The target is an HNH endonuclease signature motif containing protein from Streptomyces, possibly a single domain of it: MVRGRGGRNLKLWTDHQRWLIAAETGFACAYCQVIFGSVARRPGHESVVVRMQVDHVIPFAFTGHEGERENVVAACQICNSLKQDTIFDSIVNARRHLDRLWVKAGYVIEFIPTRSHFEDPDGWAKEYARHMRTIGVRQDAE

The starting nanobody, numbered sequentially along its chain: EVQLVESGGGVVQPGGSLRLSCVASRISLGSRNFAWYRQTPGNQRDWLATISTVGYTAYADSVKGRFTVSRDNAKNTVYLQMNSLRPEDTALYYCRDAFDDYWGQGTLVTVSS

A model of the two together, with the target as the first chain:
């Protein structure tokens, strides 16, 4: 019995494997296309860093890897949370569904990193902190 | 929908160079991430390189240092510059929007000694 959220397996991925999966989509979520390391916020909640998770994509052939490796994509934690256990038959349908849920939840992007820090766990936090000092506020673009 | 047309394939000798082009229509190139793949008969398509909307590039280990992906948003074109070509680079090469399920016909590269 495999435990996982939203259809995800509990497989431990190496940092390099995660990098390869994310690099195929340019270090952006396969569904919402947001670059990992961006900062998102919704009303009444604290801002969150958009981070990568490995998502199993069945049955569509988005990656072209179905017969050679696990059919996985890089997906952000927001999209994974919003879609939960839903299985989509195409990336277009998944994206259409999740776009509606993003809008309904009220998520907006407050910050987009200038470069990928995917292999440096502190890099995104440092870039975001620098950004916040530059604008002189606590991320309240409101 | 996005329409992507690959070109620039051909026959070259080992050690040679070739530049592939991918012309996009019906979309501004600057709003999308693009990736290059290649496929040999009977095999899955292999990811080679991706270029993001912010210009960040990433390469598969097999081509790093030899291939360079770039984009020219004014010409709505993505390029793959291939140097130091080897016989094992012989394949059908595809460009795609990283967020589209569509795979075009590709452009054939043959590296023969």
């Amino acid at each position: 019995m495999v435990r996982g959220r939203g259809g995800r397996n509990l497989k431990l991925w190496t940092d390099h494997q995660r990098w390869l999966i994310a690099a195929e989509t340019g270090f952006a979520c396969a569904y919402c296309q947001v670059i990992f390391g961006s900062v998102a916020r919704r009303p009444g909640h604290e801002s969150v860093v958009v981070r990568m998770q490995v998502d199993h994509v069945i049955p569509f052939a988005f990656t072209g890897h179905e017969g050679e490796r696990e059919n996985v994509v890089a997906a952000c934690q927001i999209c994974n949370s919003l879609k939960q256990d839903t299985i989509f038959d195409s990336i277009v349908n998944a994206r259409r569904h999740l776009d509606r849920l993003w809008v309904k939840a009220g998520y907006v992007i407050e910050f987009i990193p200038t470069r990928s820090h995917f292999e440096d766990p502190d890099g995104w936090a440092k870039e975001y902190a620098r950004h916040m000092r530059t604008i002189g506020v606590r991320q309240d673009a409101e | 929908e996005v329409q992507l047309v690959e070109s620039g394939g051909g026959v070259v000798q080992p050690g040679g160079s070739l530049r592939l082009s991918c012309v996009a229509s019906r979309i501004s190139l600057g709003s999308r991430n693009f990736a290059w793949y290649r496929q040999t008969p009977g095999n899955q398509r292999d990811w080679l390189a991706t270029i993001s909307t912010v210009g960040y590039t990433a390469y598969a280990d097999s081509v790093k240092g030899r291939f360079t992906v770039s984009r020219d948003n004014a010409k709505n074109t993505v390029y793959l510059q291939m140097n130091s070509l080897r016989p094992e680079d012989t394949a059908l090469y595809y460009c795609r929007d990283a967020f589209d399920d569509y795979w075009g016909q590709g452009t054939l590269v043959t590296v023969s000694s």

All structures and effects on binding here are computational predictions, not measurements.

Round 1 puts S52N/A98I into the nanobody's CDR2 and CDR3. Neither old residue has contacts we can assign, because the starting design has no reliable pose. The variant is predicted to bind far better and becomes the parent. N52 rests on target G26 and hydrogen-bonds to its backbone, while I98 packs against target T25 and makes a backbone hydrogen bond to target R95. A longer polar side chain and extra hydrophobic bulk plausibly anchor the two loops, though we cannot divide the credit.

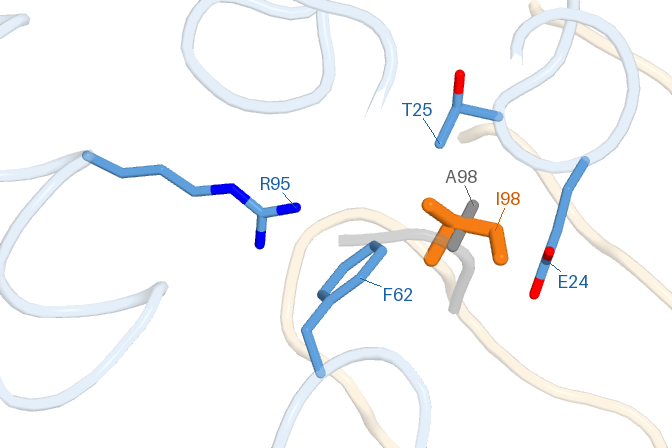
A98I beside target E24, T25, F62 and R95, with the old side chain gray, the new one orange and the target's residues blue. Dashes in these pictures mark polar contacts in a single prediction; a bond that most other predictions lack is treated as absent in the text.

Round 2 tries Y56P/F99N. In CDR2, Y56 lies along target T114, R115 and S116, hydrogen-bonding to the T114 backbone. In CDR3, F99 packs against target Q33 and R95, with a backbone hydrogen bond to the latter. Built into the parent, the pair greatly loosens predicted binding. No dependable pose remains, perhaps because two aromatic surfaces are gone and proline constrains CDR2.

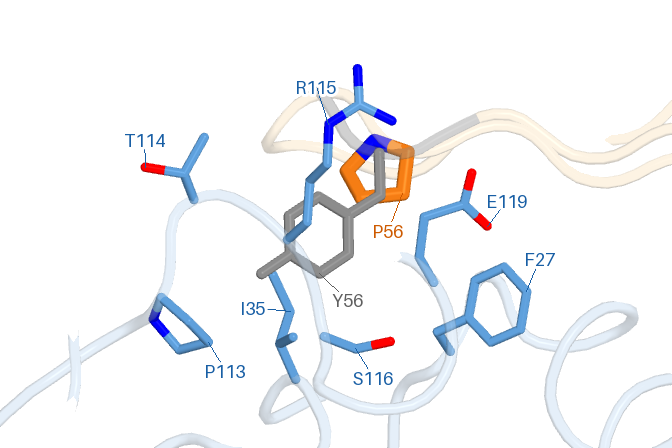
Y56P beside target T114, R115 and S116.

Round 3 makes T50K/T53F in CDR2. T50 sits against target E24 and hydrogen-bonds to the backbone of A23 and E24, whereas T53 only grazes target I35. The computed effect on binding is strongly negative, and the nanobody cannot be placed with confidence. Lysine might seem a natural partner for a glutamate, but threonine is bonding to main chain here, where a long side chain may not fit.

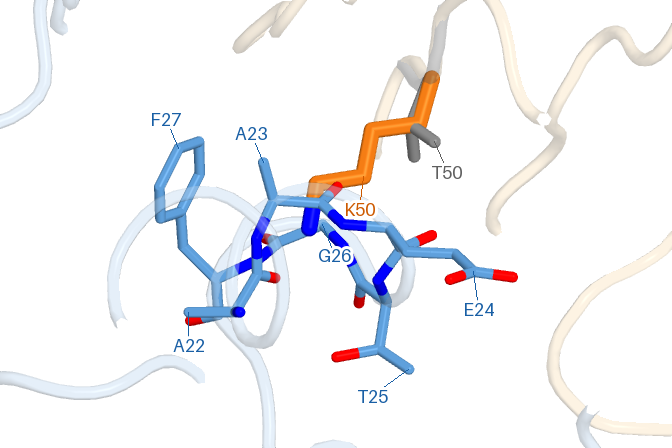
T50K overlaid on the parent's pose, near target A23, E24 and T25.

In round 4 the nanobody is changed by T50D/T53F, placing an acid at the same backbone contact and repeating the phenylalanine near target I35. What follows is a large impairment of predicted binding, again without a settled pose. Aspartate cannot donate a hydrogen bond to a carbonyl and may repel target E24, although the shared T53F could account for both results.

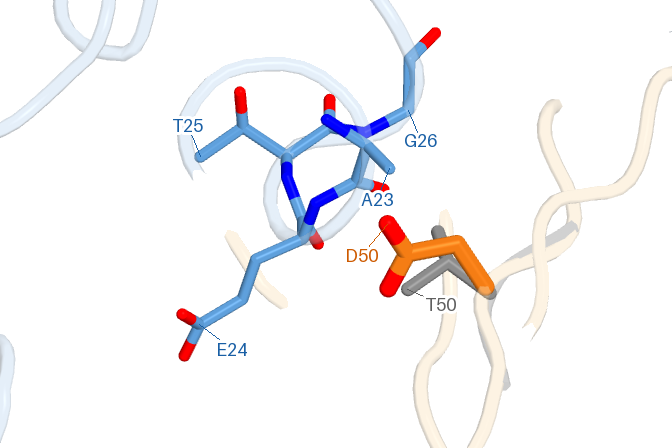
T50D overlaid on the parent's pose, near target A23, E24, T25 and G26.

Round 5 assesses N52D/F99G, replacing the amide on target G26 and the ring against target Q33 and R95. The variant is predicted to underperform the parent by far. Its contacts are undefined, but aspartate lacks the amide's hydrogen-bond donor, and glycine probably sacrifices packing while making CDR3 more flexible.

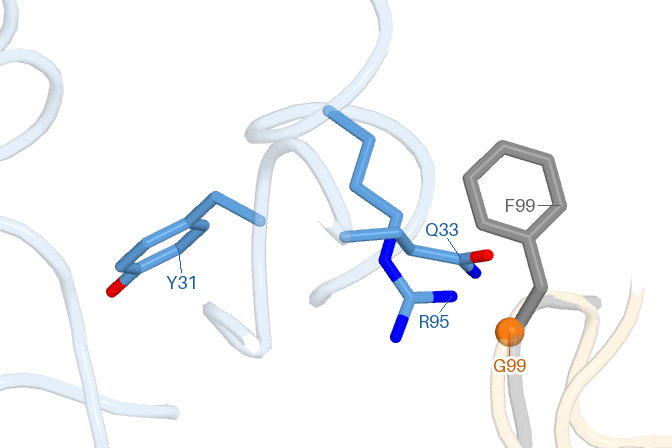
F99G overlaid on the parent's pose, near target Y31, Q33 and R95.

Round 6 makes V54L/Y56Q in CDR2, where V54 touches target I35 and Y56 covers target T114 through S116. This variant is predicted to bind better and becomes the parent, retaining S52N/A98I. L54 stays on target I35, and Q56 lies against target R115 and S116, with the hydrogen bond now going to the S116 backbone. Leucine may fit more snugly, or flexible glutamine may find better bonding geometry; the pair does not separate these possibilities.

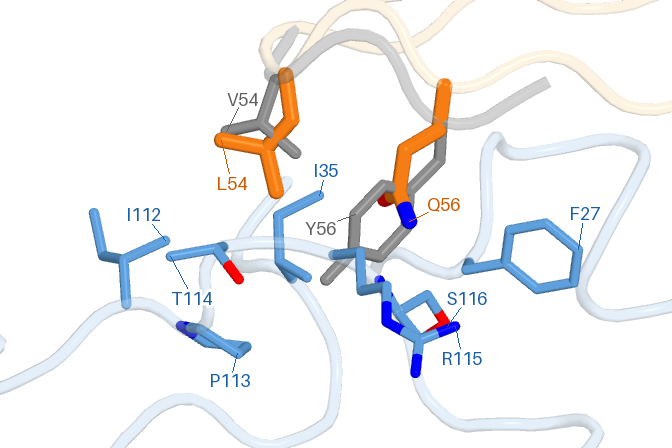
V54L/Y56Q beside target I35, T114, R115 and S116.

Round 7 tries N52V/D101T. In this parent, N52 touches target I35 as well as bonding to G26, and D101 in CDR3 rests on target I91. Together the substitutions loosen modelled binding severely, leaving no credible pose. Valine's side chain cannot hydrogen-bond, which may be the cost, though the change at 101 could also contribute.

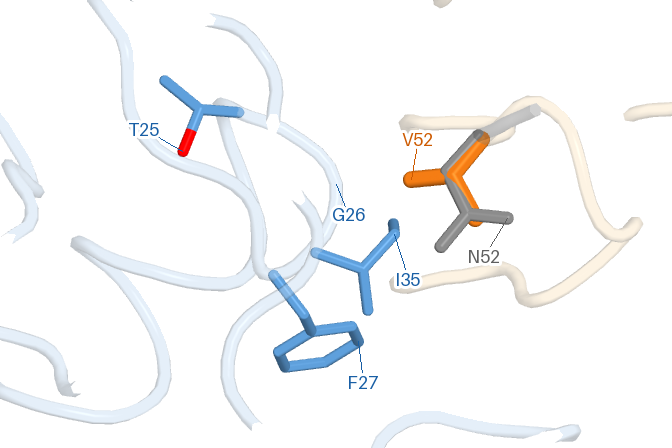
N52V overlaid on the parent's pose, near target G26 and I35.

Round 8 introduces A58L/I98Y. A58 in CDR2 nestles among target W19, A23 and F27, while the I98 side chain meets target T25 and F62. The effect on predicted binding is sharply negative. With no trustworthy pose, I can only suspect that one or both sites lack room for a larger side chain.

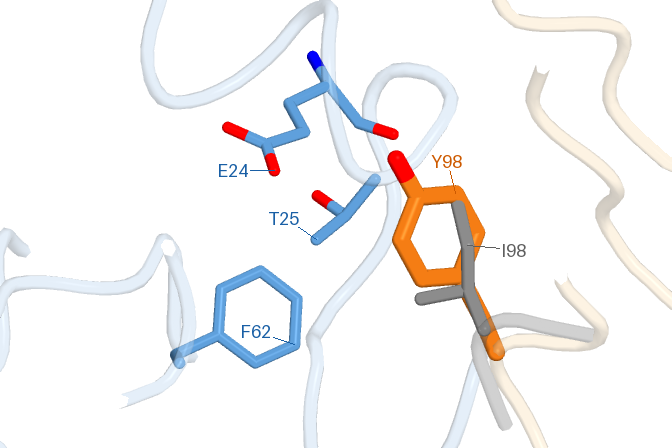
I98Y overlaid on the parent's pose, near target E24, T25 and F62.

In round 9 the change is L54Y/F99N, at the leucine on target I35 and the phenylalanine on target Q33 and R95. Predicted binding is greatly impaired, although a pose survives. Y54 reaches target I35 and I112, and N99 hydrogen-bonds to target Q33 and keeps the backbone bond to R95. However, N99 does not pack against R95, and the nanobody's Q56 loses its packing on target R115. The new contacts apparently do not repay these losses. That F99N permits a pose here also hints that proline contributed in round 2.

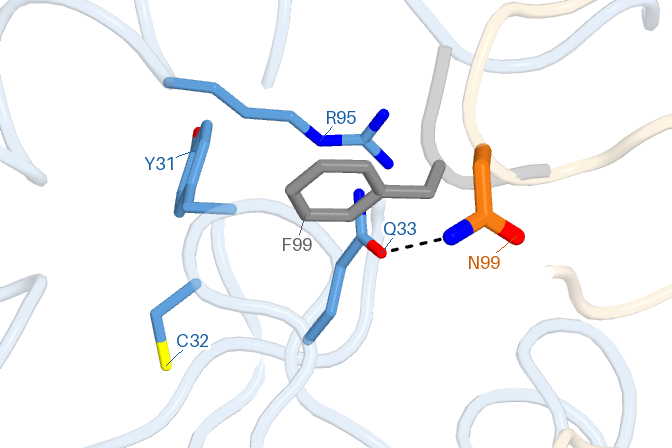
F99N beside target Y31, C32, Q33 and R95.

Round 10 assesses T50R/F99Q, replacing the threonine bonded to the target's E24 backbone and the ring on target Q33 and R95. The variant falls far short of the parent in computed binding and has no clear docking position. Arginine may be too large for the threonine's place, and glutamine may be a poor stand-in for a flat aromatic face.

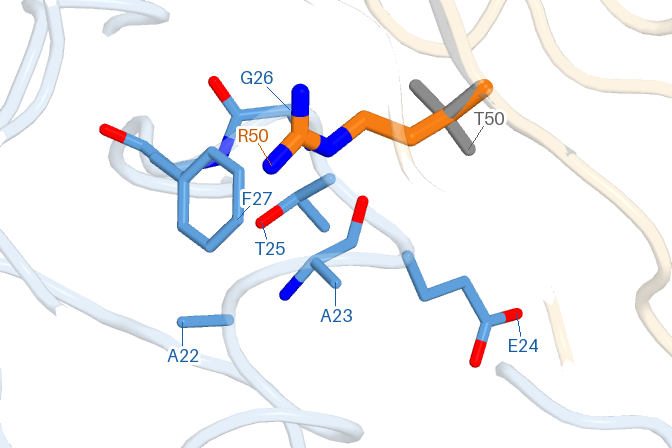
T50R overlaid on the parent's pose, near target A23, E24 and T25.

Round 11 tries N33D/F99R. N33 in CDR1 hydrogen-bonds to the backbone of target T25, and F99 lies on target Q33 and R95. The variant is expected to bind far worse. Its placement is uncertain, possibly because aspartate removes a donor and arginine brings a like charge up to target R95.

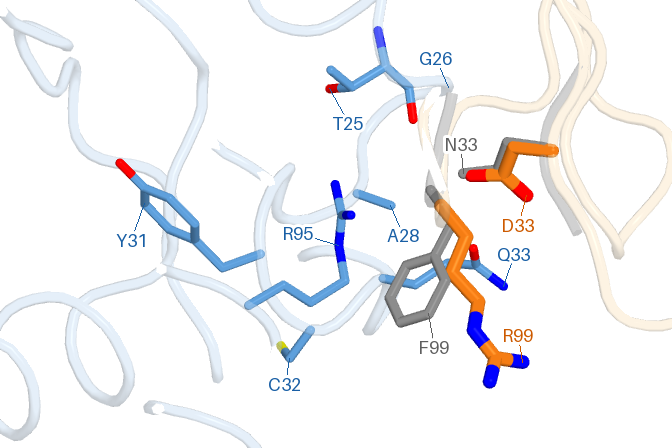
N33D/F99R overlaid on the parent's pose, near target T25, Q33 and R95.

Round 12 makes N52D/A58S, altering the amide on target G26 and the methyl among target W19, A23 and F27. Introduced into the parent, these weaken predicted binding drastically, and no convincing pose emerges. The lost donor is again a suspect, as is a hydroxyl placed in a nonpolar patch.

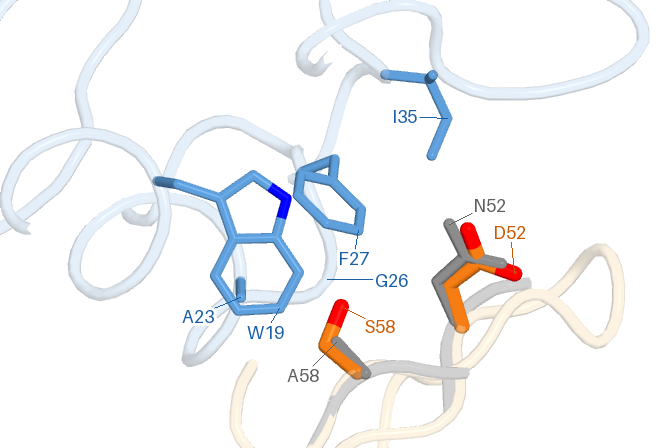
N52D/A58S overlaid on the parent's pose, near target W19, A23, G26 and F27.

Round 13 brings T50A/Q56T, at residues that hydrogen-bond to the target backbone at E24 and S116 respectively. The modelled effect on binding is strongly negative, with the pose unresolved. Alanine has no hydroxyl, and threonine may be too short to replace glutamine. Small size alone may therefore not suffice at 50, though Q56T clouds that reading.

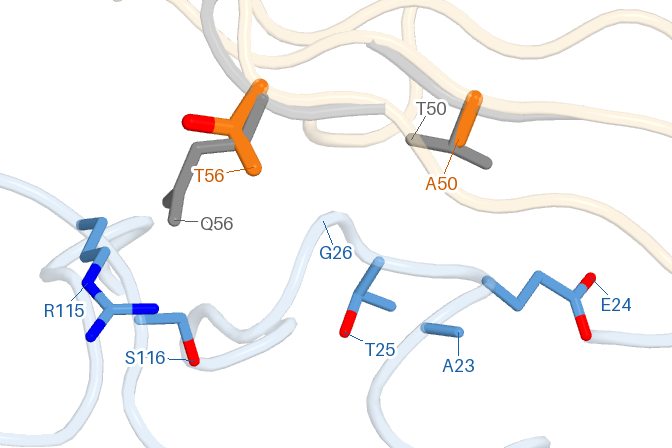
T50A/Q56T overlaid on the parent's pose, near target E24, R115 and S116.

Round 14 changes the nanobody by R32L/R96Y. R32 in CDR1 just brushes target Q33, while R96 in CDR3 lies against target F62 and hydrogen-bonds to its backbone. A large impairment of predicted binding follows, without a reliable pose. R96 has more contact to lose, making it the likelier cause, but neither substitution is tested alone.

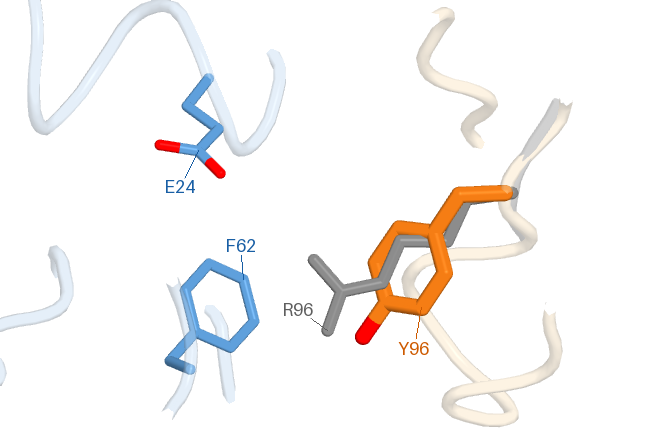
R96Y overlaid on the parent's pose, near target E24 and F62.

Round 15 assesses N33S/N52G, shortening the asparagines that bond to the target backbone at T25 and G26. The variant is predicted to underperform the parent. It still docks, but neither S33 nor G52 keeps a steady contact, and Q56 gives up packing on target R115 while gaining a hydrogen bond to the target's G26 backbone. That replacement bond may explain why the loss is milder than in the other variants that remove N52.

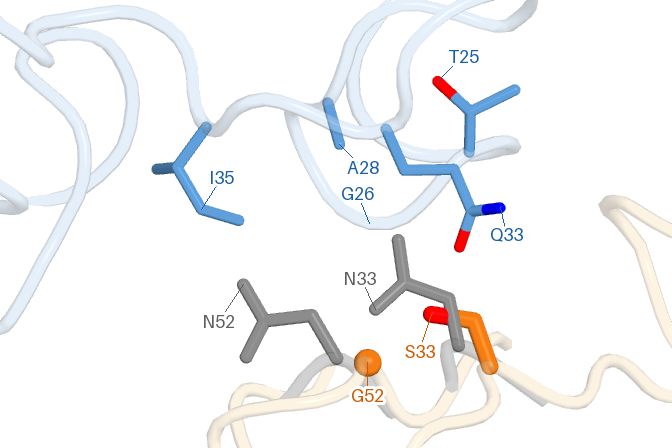
N33S/N52G beside target T25, G26 and I35.

The best design is the round 6 variant, S52N/V54L/Y56Q/A98I, which is predicted to bind far better than the start, with moderate confidence in its interface: EVQLVESGGGVVQPGGSLRLSCVASRISLGSRNFAWYRQTPGNQRDWLATINTLGQTAYADSVKGRFTVSRDNAKNTVYLQMNSLRPEDTALYYCRDIFDDYWGQGTLVTVSS

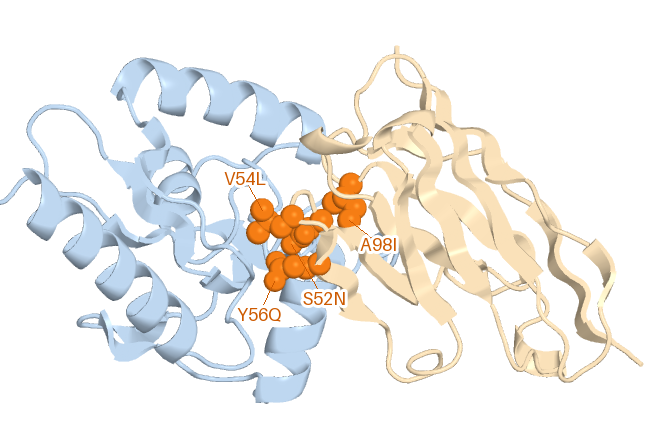
The final complex, with the target pale blue, the nanobody pale orange and side chains that differ from the start as orange spheres.

For this target, the predictions favor a binder that hydrogen-bonds to exposed backbone. The nanobody's compact, neutral T50, N33 and N52 meet target E24, T25 and G26 respectively, while the longer Q56 and R96 reach target S116 and F62. Around these bonds, the preference is for nonpolar side chains of matching size: small A58 by target W19, A23 and F27, aliphatic L54 on I35, branched I98 on T25 and F62, and aromatic F99 on Q33 and R95. The backbone bonds from I98 and F99 to target R95 add to this. Framework residues Y37, Q44, W47 and D61 also contact the target, but their preferences are untested.

The predictions disfavor variants that put charge at nanobody positions 33, 50 or 52, remove their hydrogen-bonding groups, enlarge 58 and 98, place proline or threonine at 56, or give up the ring at 99. Because every round pairs two substitutions, each of these preferences is an inference, best supported at the repeatedly varied positions 50, 52 and 99.